Tuning an antibody against a DUF5615 protein

An arginine on a short strand stands out at this site on a bacterial DUF5615 domain-containing protein: it offers a positive charge between a small loop and a hydrophobic patch that extends onto a helix. The binder is an antibody Fv. All structures and changes in binding described here are computed, not measured.

Target: MKLLLDQGLPPSTALLLREAGIDTIHVAEIKLSAAEDTEIIEKAKEQGRVVITLDADFHALLALSEATSPSVIRIRIERLRAQALANLLITVMAECEADLEQGAVVTVEASRIRVRRLPLIT

Starting design: VH: EVQLVQSGAEVKKPGSSVKVSCKASGGSLNIYAFSWVRQAPGQGLEWMGVIFPIIDDTNYAQKFQGRVTITADESTSTAYMELSSLRSEDTAVYYCARSLKAIDRFNLGYWGQGTLVTVSS VL: NFMLTQPHSVSESPGKTVTISCTRSSGSIDEDYLQWYQQRPGSAPTTVIYEGNKRPSGVPDRFSGSIDSSSNSASLTISGLKTEDEADYYCQSADESTLIAVFGGGTKLTVL

Predicted structure:
């Protein structure tokens, strides 16, 4: 499973995930730091990457387009250090592998994981 | 299958502290939440608090805030609950419970055998 | 905080169906945070329902859970009652804003 971290996440988290053997890039590493969310989605779809984000904008875009990919993981837990975030993402990927491979939006809240299969129905 | 094995029964004097251990068999505890629940003789279940070790986050019931400390040791796959300033009304069986699913704080899927703590003079 | 209210006791004959209620005092009941536990005398609790209506592996399908948002309550239904179902049953929910859990007072099920 391959990841694309958006601007809201620390670039050091991408380094930690790569050290754990996970193919991960951050938008800053491919000069997409200022890119619109639609551009990030298209890059992730082209490369078969799951988008990692802190905000809800990707939800709205995927719903409007009735997209079946890319999968998205949204982290709603605040103030995580880069290592804790990397460990959390490794766990989320293991727990939600089948859903993420088939197309899903996974939201990681302080109390639980929520999974919604793509395409989203609003 | 996960098994939670708790430390043995304890007899304590009022004003002292107790630390109960809960060892999880079959792997790392860090991706799961561990809760502590007590039951006084003839009474119902009372939630005390939870630790989520992967992000080092804890939450306590207001009744126990300031007296309870929940910790986890990843190297030994063991969770701990320490209760201080013990009173006779703290006499209870203390259960640890692990979440059924990873990264889920409140569903208690697996339960330890319980640890009787008796507080008497 | 909120409270979960259960009947103190219920009874029913073997082979029949029983329903145990759990009413939340404030805030909306949320199936995502709603569990049911069974406790036989002298034993640790075991989980029979999680996330409102889901069964852990090994729990028979005669155990079912439901939510009624109009009454702000959950129900545990046990059909085909067996004498081994005689136990105390607890509902449990959580307050997402404070990240704490609350148990109901428990219901003693007697199978006559």
């Amino acid at each position: 499973m391959k990841l694309l971290l958006d601007q809201g996440l620390p670039p050091s988290t991408a380094l930690l995930l790569r050290e754990a053997g996970i193919d991960t890039i951050h938008v800053a590493e491919i000069k997409l730091s200022a890119a619109e969310d639609t551009e990030i989605i298209e890059k992730a779809k082209e490369q078969g990457r799951v988008v990692i984000t802190l905000d809800a904008d990707f939800h709205a875009l995927l719903a409007l387009s009735e997209a079946t990919s890319p999968s998205v993981i949204r982290i709603r837990i605040e103030r995580l250090r880069a290592q804790a975030l990397a460990n959390l993402l490794i766990t989320v990927m293991a727990e939600c592998e089948a859903d993420l491979e088939q197309g899903a939006v996974v939201t990681v809240e302080a109390s639980r994981i929520r999974v919604r299969r793509l395409p989203l129905i609003t | 299958e996960v098994q939670l094995v708790q430390s043995g029964a304890e007899v304590k004097k009022p004003g002292s502290s107790v630390k109960v251990s809960c060892k999880a068999s079959g792997g790392s505890l860090n991706i799961y939440a561990f809760s502590w629940v007590r039951q006084a003789p003839g009474q119902g279940l009372e939630w005390m608090g939870v630790i989520f070790p992967i992000i080092d986050d804890t939450n306590y019931a207001q009744k126990f805030q300031g007296r309870v400390t929940i910790t986890a040791d990843e190297s030994t796959s063991t969770a701990y609950m320490e209760l201080s300033s013990l009173r006779s009304e703290d006499t209870a069986v203390y259960y640890c419970a692990r979440s059924l699913k990873a990264i889920d704080r409140f569903n208690l899927g697996y339960w330890g055998q319980g640890t009787l703590v008796t507080v008497s003079s | 905080n909120f409270m979960l209210t259960q009947p103190h006791s219920v009874s029913e004959s073997p082979g029949k169906t029983v329903t145990i209620s759990c009413t939340r005092s404030s805030g909306s009941i949320d199936e995502d945070y709603l569990q049911w536990y069974q406790q036989r005398p002298g034993s640790a609790p075991t989980t029979v329902i999680y996330e409102g209506n889901k069964r852990p592996s090994g729990v028979p399908d005669r155990f079912s859970g439901s939510i009624d948002s109009s009454s702000n309550s959950a129900s545990l239904t046990i059909s085909g009652l067996k004498t081994e179902d005689e136990a105390d049953y607890y509902c449990q929910s959580a307050d997402e804003s404070t990240l704490i859990a609350v148990f109901g007072g428990g219901t003693k099920l007697t199978v006559l």

HC and LC mark the binder's heavy and light chains, each numbered sequentially; residues without a chain label are the target's. Initially, HC I54 and HC I55 cover part of the patch, and HC I103 nestles among L88, T91, V92 and I113. HC R105 holds the loop at A110 and S111, while LC D32 and LC E51 pair with that arginine, R112. Each step makes swaps in the incumbent, the best design so far.

Step 1. What does HC I54N/I55F do to the interaction with the target?

Prediction: It loosens it greatly. These CDR-H2 isoleucines lie against N87 and L88, and I77 and L80, respectively. The variant cannot be placed reliably, so a poor fit of polar asparagine or bulky phenylalanine is only an inference.

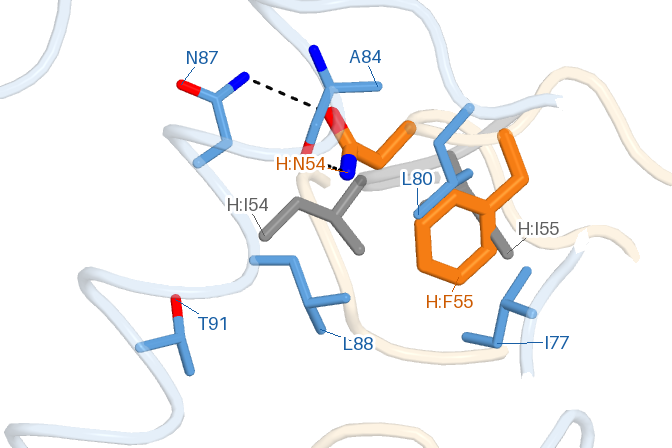
HC I54N/I55F near I77, L80, N87 and L88, with old side chains gray, new ones orange and target residues blue. Dashes in these pictures mark polar contacts in a single prediction; the description keeps to bonds found in a majority of the models.

Step 2. Would HC R105Y with LC E51Y bind more weakly than the incumbent, or more strongly?

Prediction: Far more weakly, with no dependable bound structure. The swaps remove an arginine that hydrogen-bonds to the A110 backbone and a glutamate that pairs with R112. Either loss could matter.

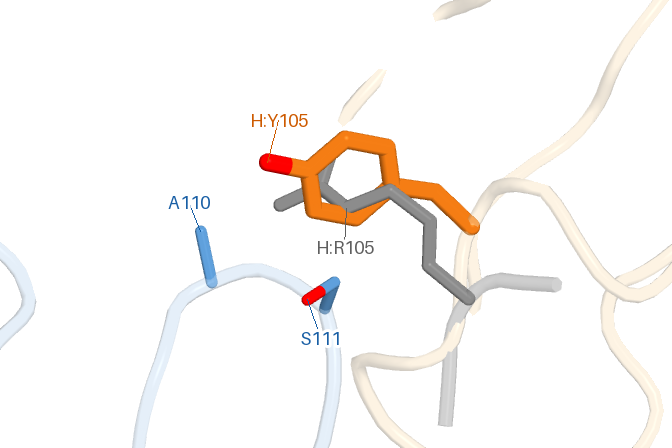
HC R105Y beside target A110 and S111.

Step 3. Would you expect HC R105Y with LC L99I to loosen the binder's hold?

Prediction: Yes, sharply. Both original residues touch A110, and the variant's position is uncertain. Tyrosine at HC 105 recurs, which casts suspicion on it without clearing its partners.

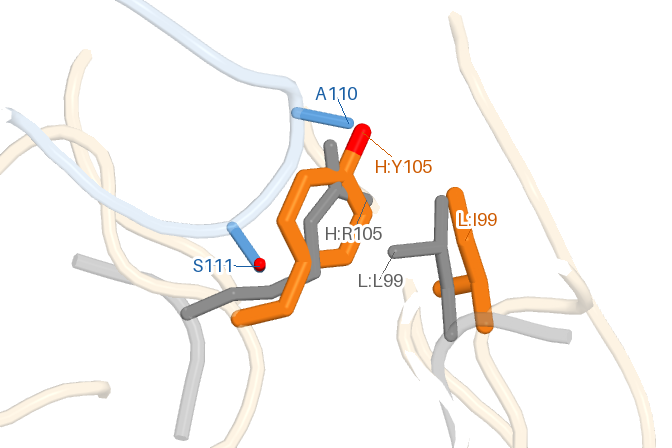
HC R105Y and LC L99I at target A110 and S111.

Step 4. How does HC D104H/F106Q change the interaction?

Prediction: It weakens it severely. In CDR-H3, HC D104 grazes S111 and R112, and HC F106 rests on S111. No trustworthy complex emerges; losing either the acid near R112 or the aromatic ring may be responsible.

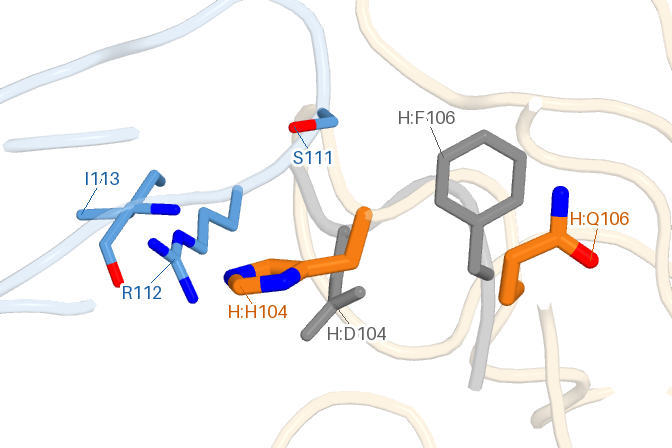
HC D104H/F106Q with target S111, R112 and I113.

Step 5. Would HC I31N with LC Y33D make binding weaker or stronger?

Prediction: Much stronger, and this becomes the incumbent. In CDR-H1, HC N31 keeps the isoleucine's packing on T91 and adds a hydrogen bond to it. In CDR-L1, LC D33 gives up the tyrosine's hydrogen bonds to S111 and R114 and only brushes R112, though an acid plausibly suits these arginines. Elsewhere, HC D104 and LC E96 gain hydrogen bonds to the backbones of I113 and A110, respectively. Neither swap can take sole credit.

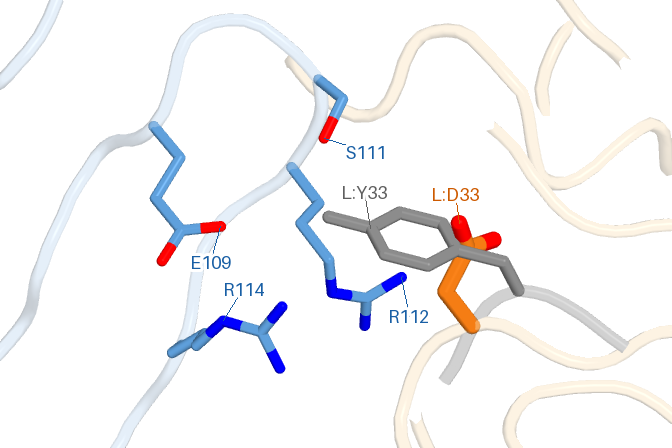
LC Y33D among target E109, S111, R112 and R114.

Step 6. Does LC D30E/L99N loosen the hold?

Prediction: Yes, greatly. LC D30 forms a salt bridge with R114, whereas the longer glutamate finds no lasting contact. Asparagine at LC 99 retains little of leucine's packing on A110 and S111. LC D32 and LC E51 also lose salt bridges, suggesting a wider disturbance.

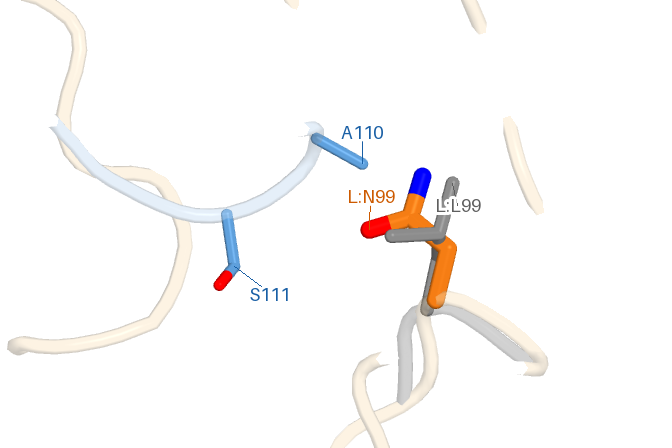
LC L99N next to target A110 and S111.

Step 7. What happens to the interaction with HC N31Q/A102R?

Prediction: Nothing notable, and the incumbent stays. Where alanine hardly reaches the helix, arginine lies along T91, A94 and E95 and forms a salt bridge with E95. But glutamine drops the T91 hydrogen bond, and HC I103 leaves L88. Gains and losses may cancel.

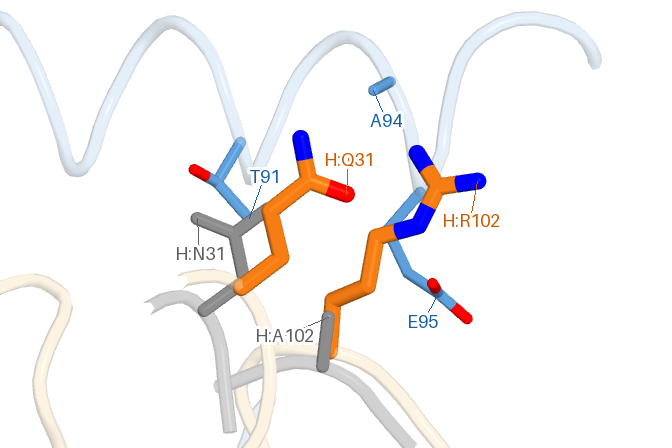
HC N31Q/A102R along target T91, A94 and E95.

Step 8. Is HC I103V with LC E96D a weaker or stronger binder than the incumbent?

Prediction: Probably neither, so the swaps are not kept. The smaller valine still reaches L88, T91, V92 and I113. In CDR-L3, aspartate trades the hydrogen bond to A110 for a salt bridge with R112 and remains near the like-charged E109.

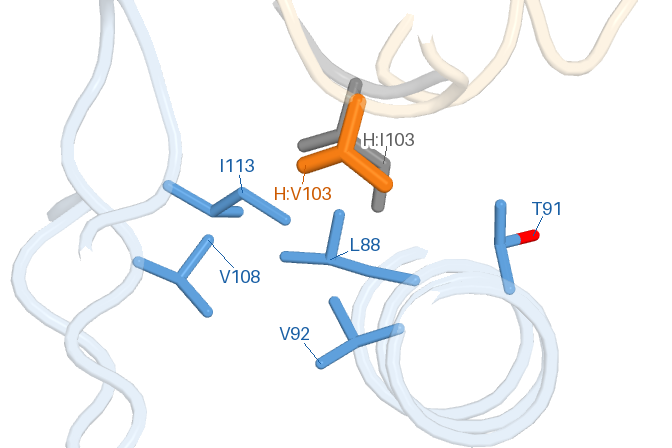
HC I103V amid target L88, T91, V92 and I113.

Step 9. Would you expect HC I54S/I55F to loosen the grip?

Prediction: Yes, it loosens. Serine abandons isoleucine's contacts with N87, L88 and T91, while phenylalanine meets L88 instead of I77 and L80. Together with step 1, this suggests that the patch prefers medium-sized aliphatic side chains.

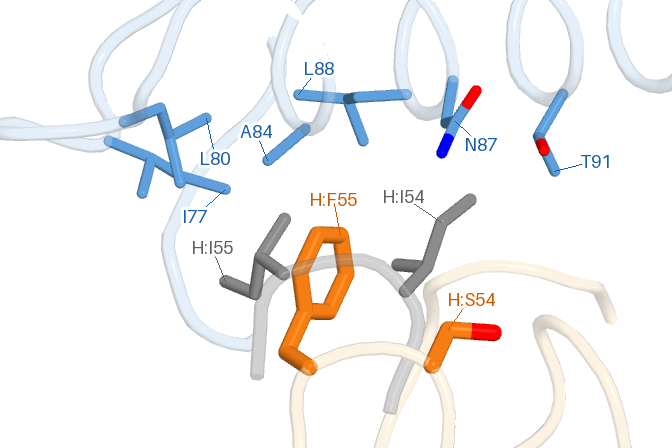
HC I54S/I55F facing target I77, L80, N87, L88 and T91.

Step 10. What does HC I103V/R105L do to the interaction?

Prediction: It loosens it drastically, leaving no reliable bound arrangement. Valine is tolerated in step 8, so leucine is the likelier cause: its side chain cannot donate a hydrogen bond to the A110 backbone as arginine's does.

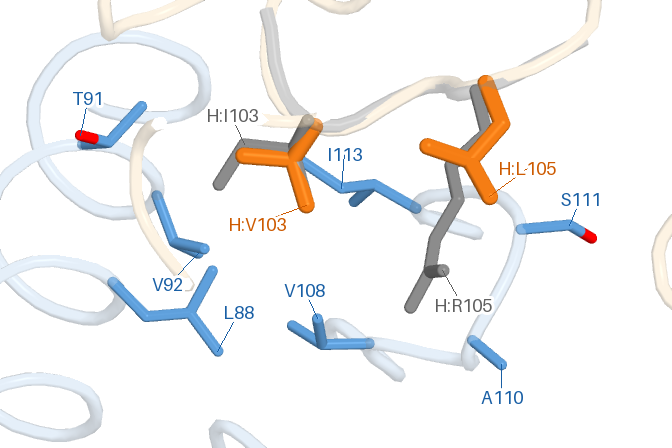
HC I103V/R105L with target L88, V92, A110, S111 and I113.

Step 11. Would HC I103F with LC L99F bind more weakly or more strongly?

Prediction: Far more weakly. Rings replace the isoleucine between helix and strand and the leucine on A110 and S111. Crowding is plausible, but the modelled complex is too uncertain to show it.

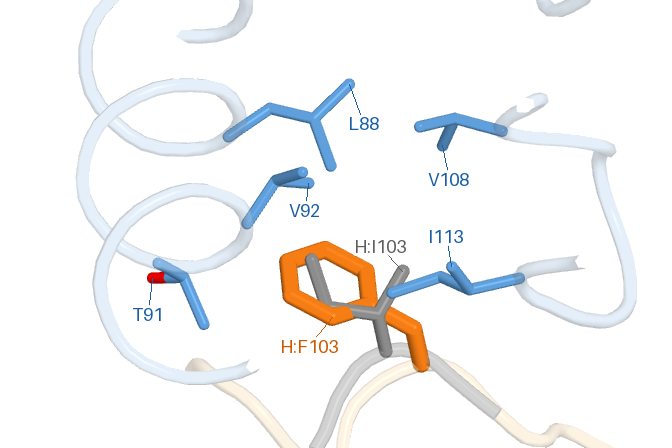
HC I103F among target L88, T91, V92 and I113.

Step 12. Should HC L100K/D104E loosen the hold?

Prediction: No, it is about unchanged, and the incumbent remains. Neither leucine nor lysine at HC 100 steadily touches the target. Glutamate loses aspartate's hydrogen bond to I113 and only skims S111 and R112. The contacts do not explain why this costs so little.

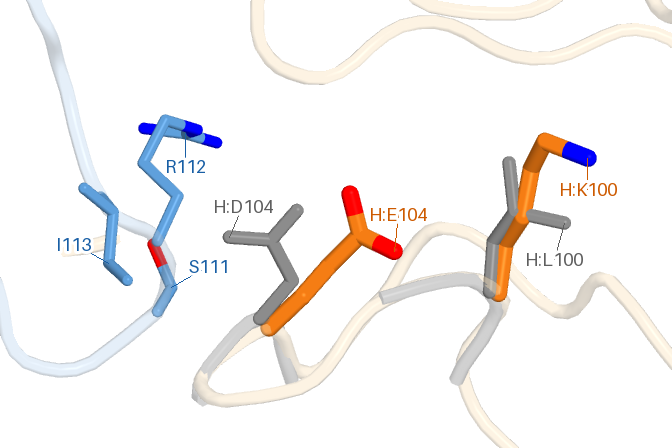
HC L100K/D104E with target S111, R112 and I113.

Step 13. How does HC I103F with LC E96Q affect the interaction?

Prediction: It weakens it greatly. Phenylalanine keeps isoleucine's neighbors and adds E95, and glutamine removes the like charge near E109. Yet the hydrogen bonds from LC 96 to A110 and HC D104 to I113 vanish, as do the salt bridges of LC D30 and LC E51. The ring, also present in step 11, may push the binder out of register.

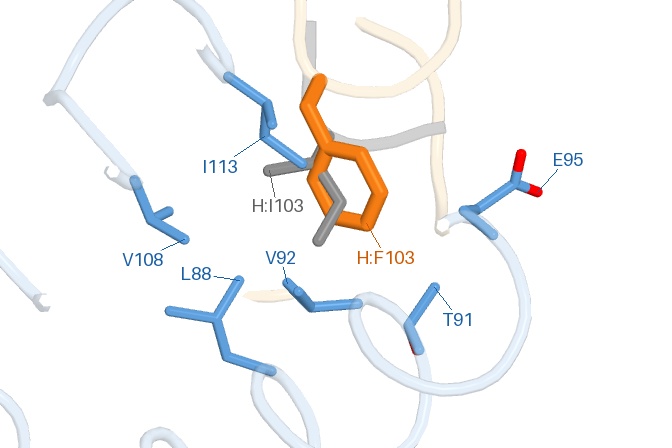
HC I103F with target L88, T91, V92, E95 and I113.

Step 14. Would HC I54L/A102P make binding weaker or stronger?

Prediction: Stronger, and both swaps join the incumbent. Leucine preserves isoleucine's contacts with N87, L88 and T91, and neighboring HC I55 gains A84. Proline settles against E95, which alanine scarcely reaches, and may stiffen CDR-H3. Either swap could supply the gain, which comes despite LC E51 losing its salt bridge with R112.

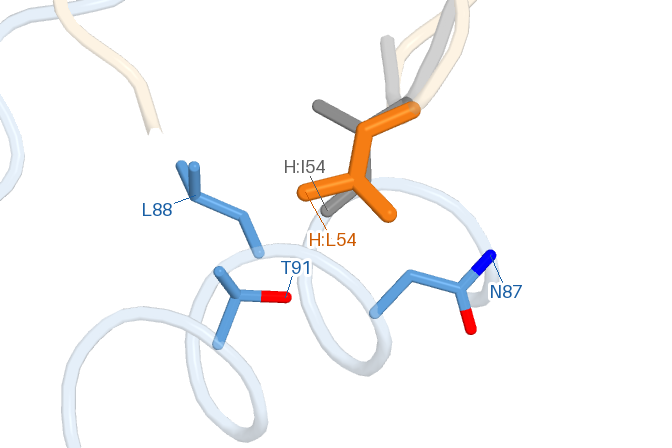
HC I54L against target N87, L88 and T91.

Step 15. On this incumbent, would you expect HC I103V/R105L to loosen the hold?

Prediction: Yes, though less drastically than in step 10. Valine keeps L88 and I113 but loses T91 and V92. Leucine retains arginine's packing and backbone pairing with S111, but not its hydrogen bond to A110. Both swaps may contribute here.

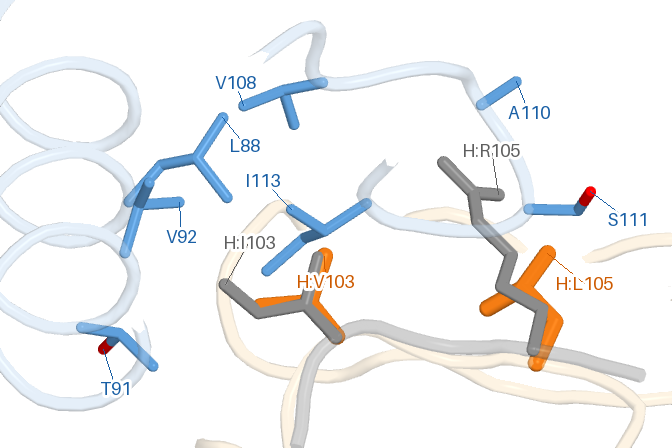
HC I103V/R105L near target T91, V92, A110 and S111.

Step 16. What does HC D57N/D104E do to the interaction?

Prediction: Nothing notable, so the incumbent stands. Asparagine at HC 57 just grazes I77, where aspartate has no stable contact. Glutamate at HC 104 this time reproduces aspartate's packing on R112 and hydrogen bond to I113.

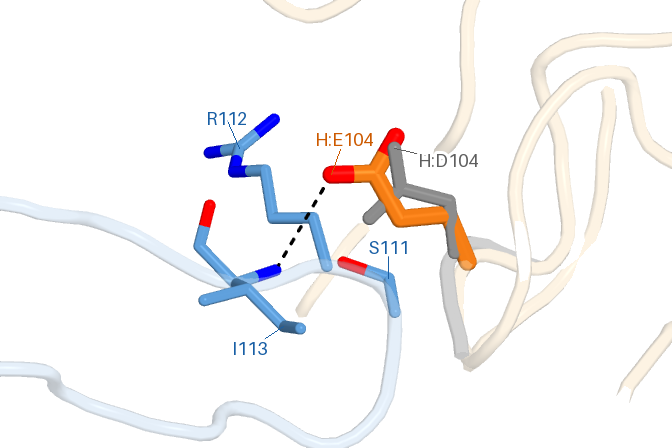
HC D104E beside target S111, R112 and I113.

The best design overall carries HC I31N/I54L/A102P and LC Y33D, and is predicted to bind far more strongly than the start.

Final design: VH: EVQLVQSGAEVKKPGSSVKVSCKASGGSLNNYAFSWVRQAPGQGLEWMGVIFPLIDDTNYAQKFQGRVTITADESTSTAYMELSSLRSEDTAVYYCARSLKPIDRFNLGYWGQGTLVTVSS VL: NFMLTQPHSVSESPGKTVTISCTRSSGSIDEDDLQWYQQRPGSAPTTVIYEGNKRPSGVPDRFSGSIDSSSNSASLTISGLKTEDEADYYCQSADESTLIAVFGGGTKLTVL

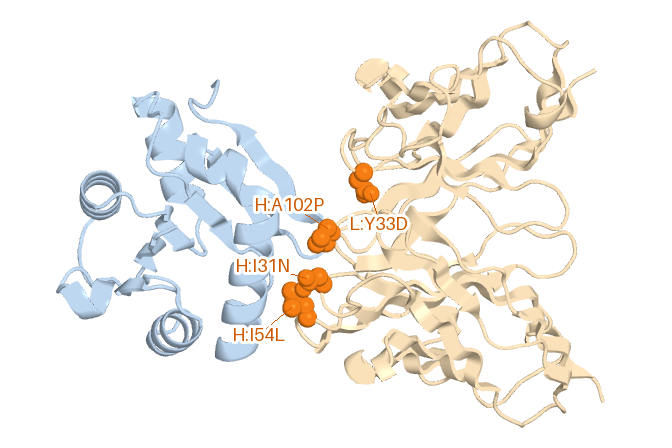
The final complex, with the target pale blue, the binder pale orange and side chains changed from the start as orange spheres.

What does this target want? On the hydrophobic patch, the predictions favor aliphatic side chains: isoleucine at HC 103 between helix and strand, leucine at HC 54, and isoleucine at HC 55. Along the helix, they favor asparagine at HC 31 for its hydrogen bond to T91, and proline at HC 102 against E95.

At the A110 and S111 loop, they favor keeping HC R105, supported by packing from HC F106 and LC L99. Near the arginines they favor acids: in the final model, LC D30 and LC D32 pair with R114, and LC D33 with R112. Either acid appears acceptable at HC 104.

The predictions argue against phenylalanine at HC 55 or HC 103, small polar residues at HC 54, and tyrosine or leucine at HC 105. Because the swaps come in pairs, each preference is an inference. An added salt bridge alone is no promise of tighter predicted binding, so check what the rest of the interface gives up.